Researcher: The target is a beta/gamma crystallin from Streptomycetaceae: MLSRRTPLRVAVAALGAAAALALTTSAPAFAANEGDHWLSTPNCTADQKIELHLYTDGLYHDFQAINPTRTDGHCEFALLDGRFGWDSYSGAESPWYYDGPGHSYQAYVVDHTAGQVVYGIRN

The starting design is a 78-residue minibinder: VEVETFVLVPLAAVRLRSGRVVRYELLLPEPGARVDADDARHLHIRVEADGRSRTDLTEEEYDEAERLGRRVVAAALA

Here is the predicted structure of the unmutated complex.
Amino acid sequence: MLSRRTPLRVAVAALGAAAALALTTSAPAFAANEGDHWLSTPNCTADQKIELHLYTDGLYHDFQAINPTRTDGHCEFALLDGRFGWDSYSGAESPWYYDGPGHSYQAYVVDHTAGQVVYGIRN
Amino acid sequence: VEVETFVLVPLAAVRLRSGRVVRYELLLPEPGARVDADDARHLHIRVEADGRSRTDLTEEEYDEAERLGRRVVAAALA
């Protein structure tokens, strides 16, 4: 059962993406957010990865995964679109999640030792 | 585009009707920052640890936790 942990911020990026879809030439989505977005706290590190993958509709769409690279055993790694997605303490890399139209995943890392949270971009 | 960093400030814990315990933590830009009662966006909900996470909550449990969380924040700031 996927969690309902909605990211605490309604992403303005989702609105921007909808506006881009209204244009005859969308913004270069393949250049906008794709890449590695590193999230670090004193005791936790993860890579918020955004890549174009071929989807079942025959088109390339963004997919996201979160890949932890450092944990003290008390780090929470999340990649969520509202209540759906991944939220794990294990330090394992998440599956790739479809982040095309209708979805807006955002990663975050909770450092329970330091009492800090770092939020990544919302795609 | 940039990362947002917050501090977690423990606020309360409650037991859901299911028996699960959830903890509410405020997300503040720094210790002692002011929080408006209407700013539920700054509330982190954590399921009490034993290898479980909030993705394990049922829809009913999540809805209950959200409702209780808003009341907890309002009470704490009154």

How does it sit?

Modeller: The binder's first strand pairs with a target strand, with backbone hydrogen bonds from Glu4, Phe6 and Leu8 to the target's Tyr119, Val117 and Gly115. The binder loop from Ser53 to Thr55 lies against target Asp87, and binder Glu59, on the helix, forms a salt bridge with target Arg83. All structures and outcomes here are predictions, with no measured affinities behind them.

Researcher: What do Ile45→Phe and Thr55→Leu do together?

Modeller: The predicted effect is strongly positive, and this becomes the working design. In the binder loop, Thr55 meets only target Asp87, whereas Leu55 also reaches Leu80, Arg83 and Trp86. The binder repositions, and its Glu66 gains a salt bridge to target Arg83. Position 45, in the third strand, has no lasting target contact either way. Leucine covering a hydrophobic patch is a plausible explanation, but this design cannot separate the mutations.

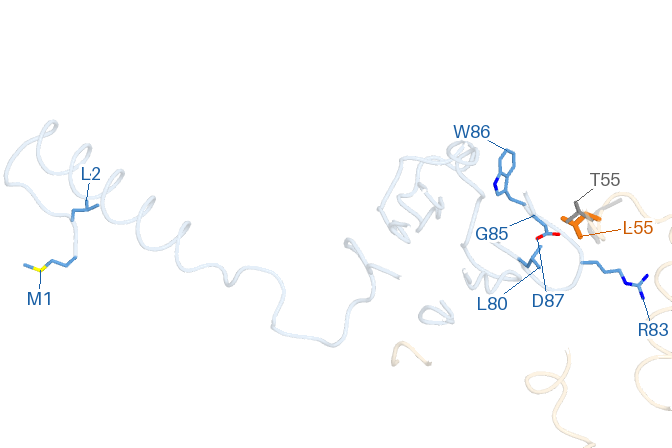
Thr55→Leu, with the old side chain gray, the new one orange and target residues, including Leu80, Arg83, Trp86 and Asp87, blue. Throughout, dashed lines are the polar contacts of just the one model drawn; a bond that most other predictions lack is treated as absent in the text.

Researcher: And Tyr62→Phe, on the helix?

Modeller: That design is expected to be a weaker binder, so tyrosine stays. Either ring rests against target Arg83, but binder Glu66 loses its salt bridge there, and binder Ser53 loses a hydrogen bond to target Asp87. The hydroxyl may support these contacts indirectly.

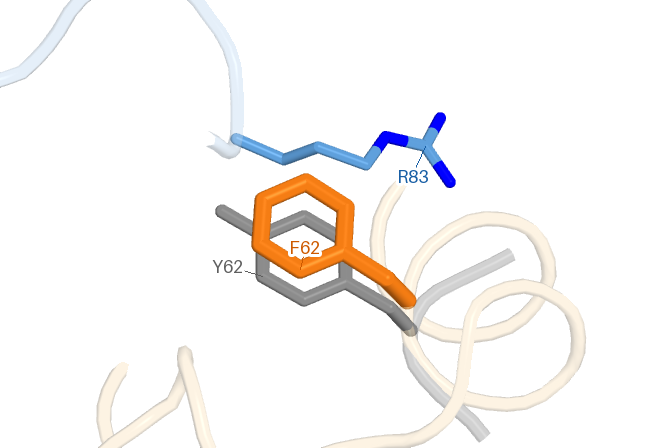
Tyr62→Phe beside target Arg83.

Researcher: What about Leu8→Glu with Glu66→Lys?

Modeller: The predicted effect is strongly negative, and neither is kept. Glu8 hydrogen-bonds to target His112, giving up leucine's backbone bond to Gly115 and contact with Val117, and the strand pairing rearranges. Lys66 loses the salt bridge to target Arg83, whose charge it now shares. Either mutation could be responsible.

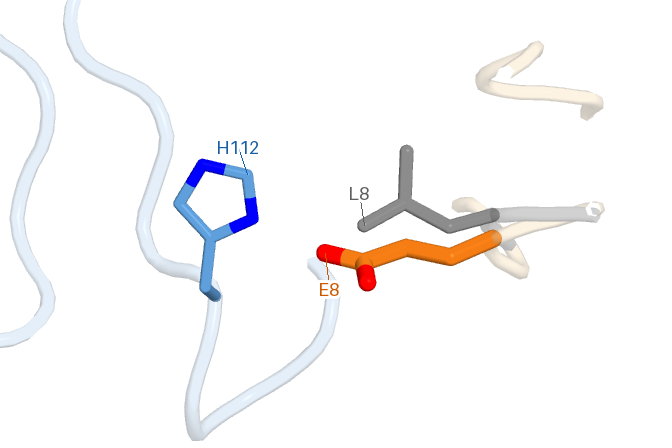
Leu8→Glu near target His112, with the old binder overlaid on the new pose.

Researcher: How does Phe6→Gly fare?

Modeller: A much weaker binder is expected. Phe6 bonds to the backbone of target Val117 and lies against Tyr119; with glycine, the binder cannot be placed reliably. Losing the ring and loosening the backbone probably undermine the strand pairing.

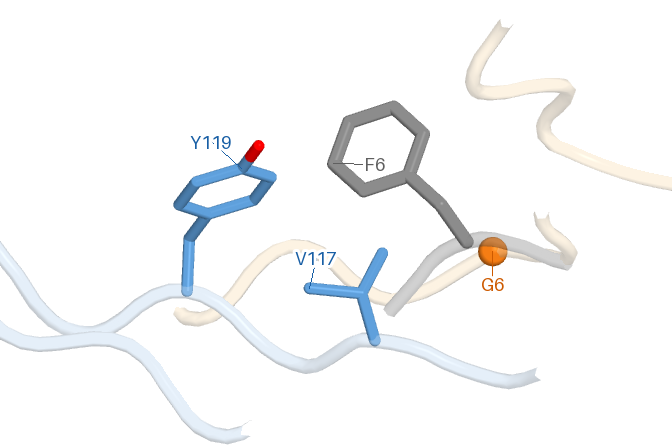
Phe6→Gly with target Val117 and Tyr119.

Researcher: What happens with Val3→Gln?

Modeller: Here the predicted effect is positive, and Gln3 joins the working design. Valine, just ahead of the first strand, touches target Leu39. Glutamine keeps that contact, adds Val118 and hydrogen-bonds to the backbone of target Trp38. Its length and polar tip seem to suit this spot.

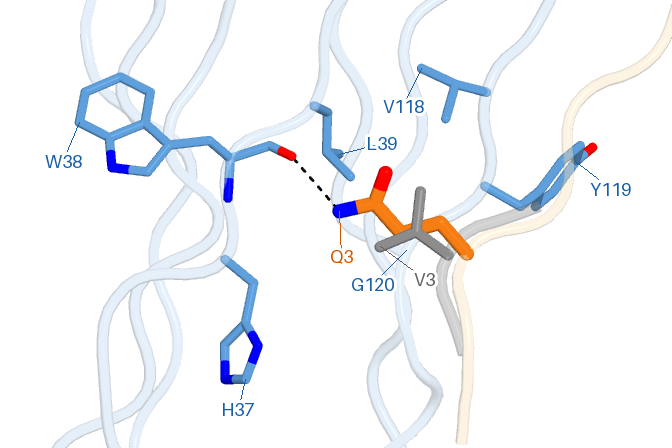
Val3→Gln among target residues including Trp38, Leu39 and Val118.

Researcher: And Ser53→Leu, in the loop?

Modeller: This is expected to be a far weaker binder. Serine hydrogen-bonds to both the backbone and side chain of target Asp87, while leucine, lacking a hydroxyl, only grazes it. New contacts elsewhere, including a salt bridge from binder Arg46 to target Glu76, apparently cannot compensate.

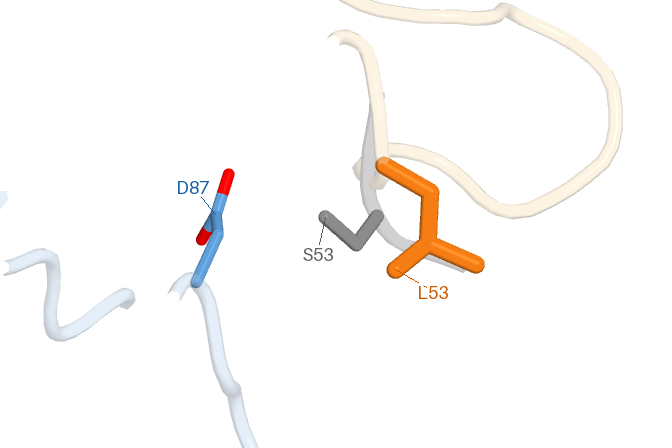
Ser53→Leu next to target Asp87.

Researcher: What does Tyr62→Phe do now that Gln3 is present?

Modeller: Its predicted effect is strongly negative. The ring still meets target Arg83, while binder Gln3 switches its hydrogen bond from the backbone of target Trp38 to that of Ser40. The local contacts do not explain so large a drop.

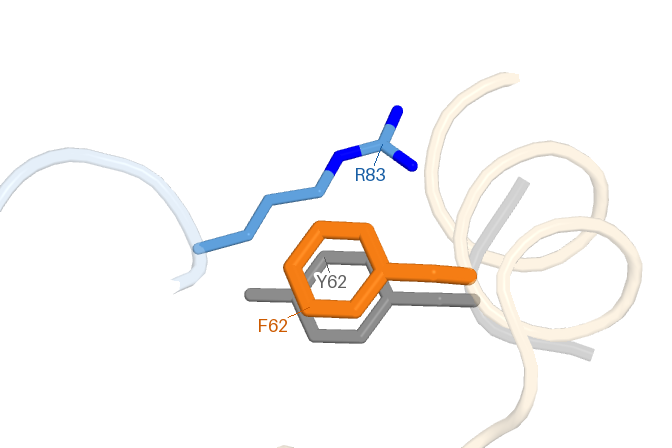
Tyr62→Phe with target Arg83.

Researcher: What about Arg46→Leu, in the third strand?

Modeller: A stronger binder is expected, and the working design takes on Leu46. Both side chains lie against target His112, but now binder Glu25 hydrogen-bonds to that histidine and binder Arg54 forms a salt bridge with target Glu76. Removing a long, charged side chain may let these polar partners settle.

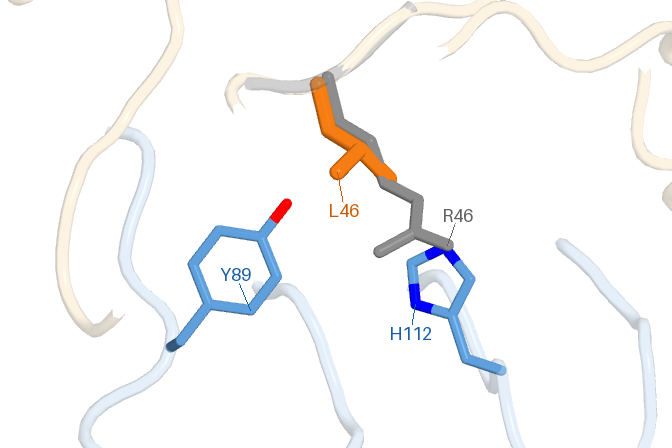
Arg46→Leu near target Tyr89 and His112.

Researcher: And Pro29→Tyr?

Modeller: The predicted effect is large and negative. Neither residue at this loop position holds a contact with the target, yet binder Ser53 loses its hydrogen bonds to target Asp87. Proline's rigidity may help shape the binder, though the contacts offer no direct explanation.

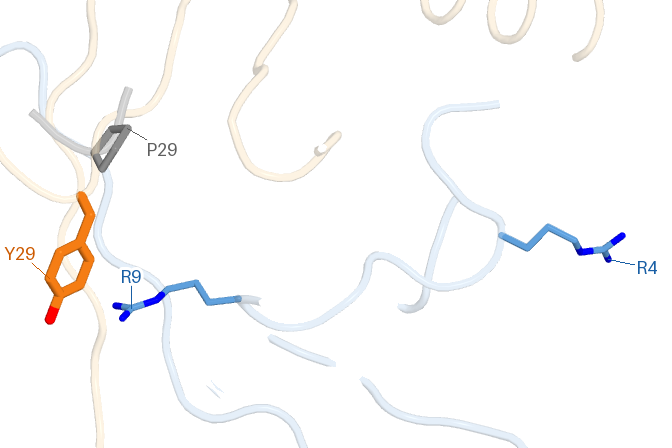
Pro29→Tyr with target Arg4 and Arg9.

Researcher: What comes of the reversal, Gln3→Val?

Modeller: It is expected to give a much weaker binder, so glutamine stays. Valine retains target Leu39 but loses Val118 and the hydrogen bond to Trp38. That supports the idea that glutamine's reach and amide matter here.

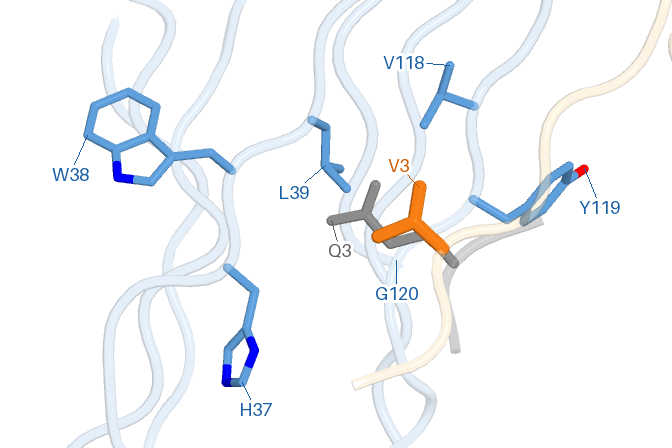
Gln3→Val among target residues including Trp38, Leu39 and Val118.

Researcher: How about Glu59→Lys, on the helix?

Modeller: The predicted effect is sharply negative. Lysine makes more contact with target Arg83 than glutamate, which only brushes it in the working design. However, binder Asp63 loses its salt bridge to that arginine, and the links from binder Glu25 to target His112 and binder Arg54 to target Glu76 disappear. A positive charge beside the arginine is probably unfavorable.

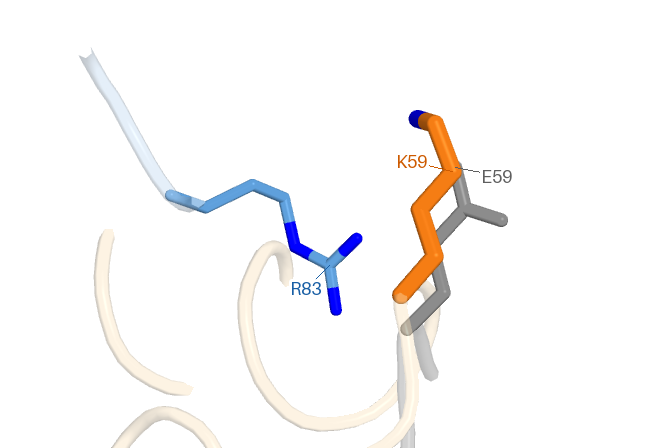
Glu59→Lys beside target Arg83.

Researcher: What does Arg41→Phe do?

Modeller: That design is expected to be a far weaker binder. Neither side chain in this loop engages the target consistently, but the binder moves, losing contacts from its Val1, Glu25 and His44 to the target's Ile121, His112 and Glu76. The cause seems indirect and remains unclear.

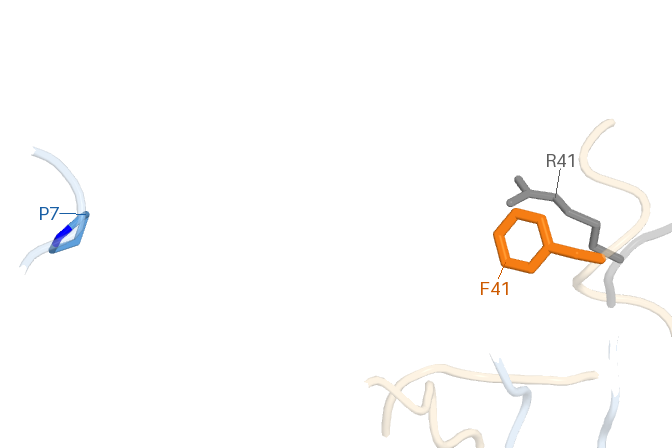
Arg41→Phe with target Pro7.

Researcher: And Leu55→Ser?

Modeller: A strongly negative effect is predicted. Serine gives up leucine's contacts with target Leu80, Arg83 and Trp86, scarcely reaches Asp87, and the binder sits differently. This mutation isolates position 55 and, like the earlier threonine, suggests that a small polar residue covers the patch poorly.

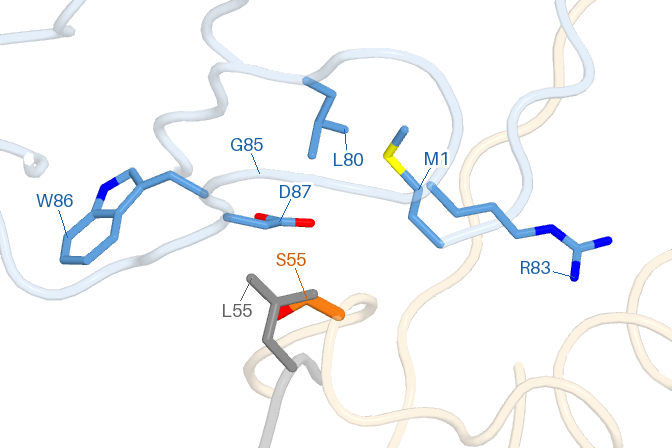
Leu55→Ser with target residues including Leu80, Arg83, Trp86 and Asp87.

Researcher: What about Glu66→Trp?

Modeller: It is expected to make a much weaker binder. The helix loses this salt bridge to target Arg83, and tryptophan finds no lasting contact in exchange. Binder Arg54 also loses its bridge to target Glu76. Since lysine here likewise misses the arginine, negative charge is probably what counts.

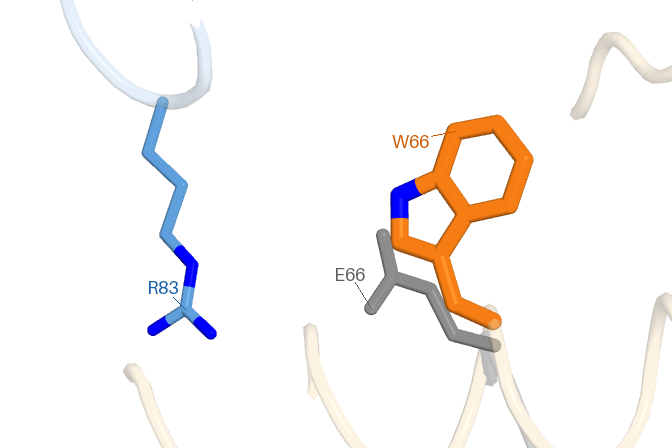
Glu66→Trp near target Arg83.

Researcher: How do Phe6→Ile and Leu8→Gln fare together?

Modeller: Their predicted effect is heavily negative. The original residues pair with the target strand and cover its Tyr119, Val117 and Gly115, whereas the mutant has no dependable placement. Isoleucine lacks the aromatic ring and glutamine is polar, so either or both could be at fault.

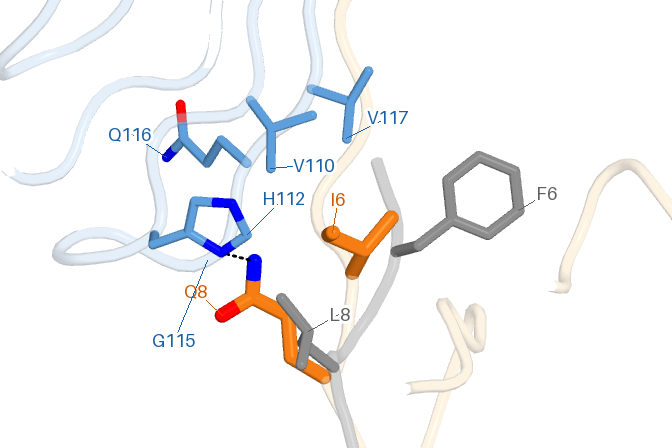
Phe6→Ile and Leu8→Gln near target Val110, His112, Gly115, Gln116 and Val117, with the old binder overlaid on the new pose.

Researcher: And Val7→Tyr, between those positions?

Modeller: A far weaker binder is expected. Valine only skims target Gly115, while tyrosine lies against Gln116. Elsewhere, binder Val1 leaves target Ile121, binder Gln3 trades target Trp38 for Ser40, and binder Arg54 loses its bridge to target Glu76. Fitting the larger ring may disturb the wider interface.

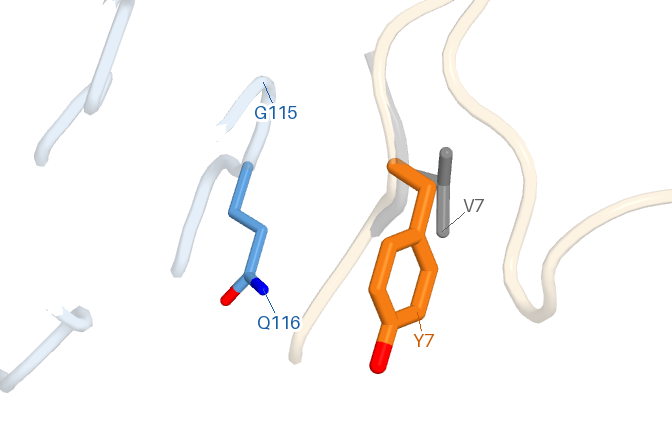
Val7→Tyr beside target Gly115 and Gln116.

Researcher: What does Leu27→Lys do, in the second strand?

Modeller: The predicted effect is negative, so leucine stays. Lysine keeps the contacts with target Val117 and Tyr119 and adds a hydrogen bond to the latter, but binder Glu25 loses its bond to target His112. The new bond may not repay the cost of placing a charge on a largely hydrophobic surface.

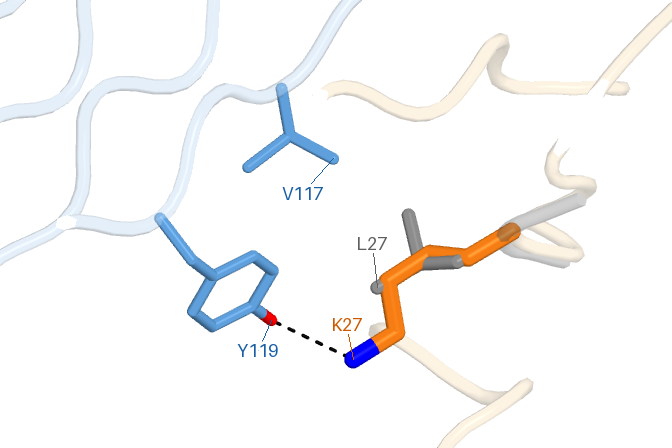
Leu27→Lys against target Val117 and Tyr119.

Researcher: Which design is best overall?

Modeller: The one carrying Val3→Gln, Ile45→Phe, Arg46→Leu and Thr55→Leu. Its interface is modelled with confidence, and it is expected to be a much stronger binder than the start. Its sequence is: VEQETFVLVPLAAVRLRSGRVVRYELLLPEPGARVDADDARHLHFLVEADGRSRLDLTEEEYDEAERLGRRVVAAALA

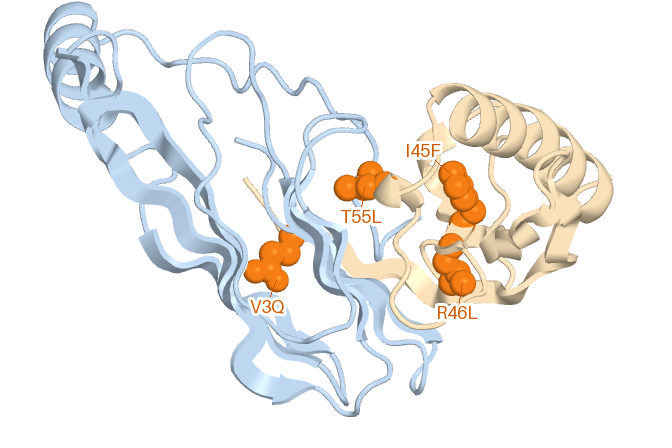
The whole final complex, with the target pale blue, the binder pale orange and side chains that differ from the start as orange spheres.

Researcher: What does this target want from a binder?

Modeller: The predictions favor a binder strand paired with the target from Gly115 to Tyr119, with aromatic Phe6 and hydrophobic Leu8 and Leu27 on the binder covering that stretch. Just ahead of the strand, they favor glutamine at position 3, reaching the backbone of target Trp38.

In the binder loop, they favor small, hydrogen-bonding Ser53 at target Asp87 and hydrophobic Leu55 against target Leu80 and Trp86. Between them, binder Arg54 bridges to target Glu76 and Asp87, though no mutation tests it. Leucine is preferred to arginine at binder position 46, beside target His112. Around target Arg83, the favored helix offers Tyr62 and acidic Asp63 and Glu66.

On the binder, the predictions argue against positive charge facing that arginine, removing the Tyr62 hydroxyl, glycine at position 6 and a bulky ring at position 7. They also favor keeping Pro29 and Arg41 over aromatic replacements, even though neither holds a contact with the target.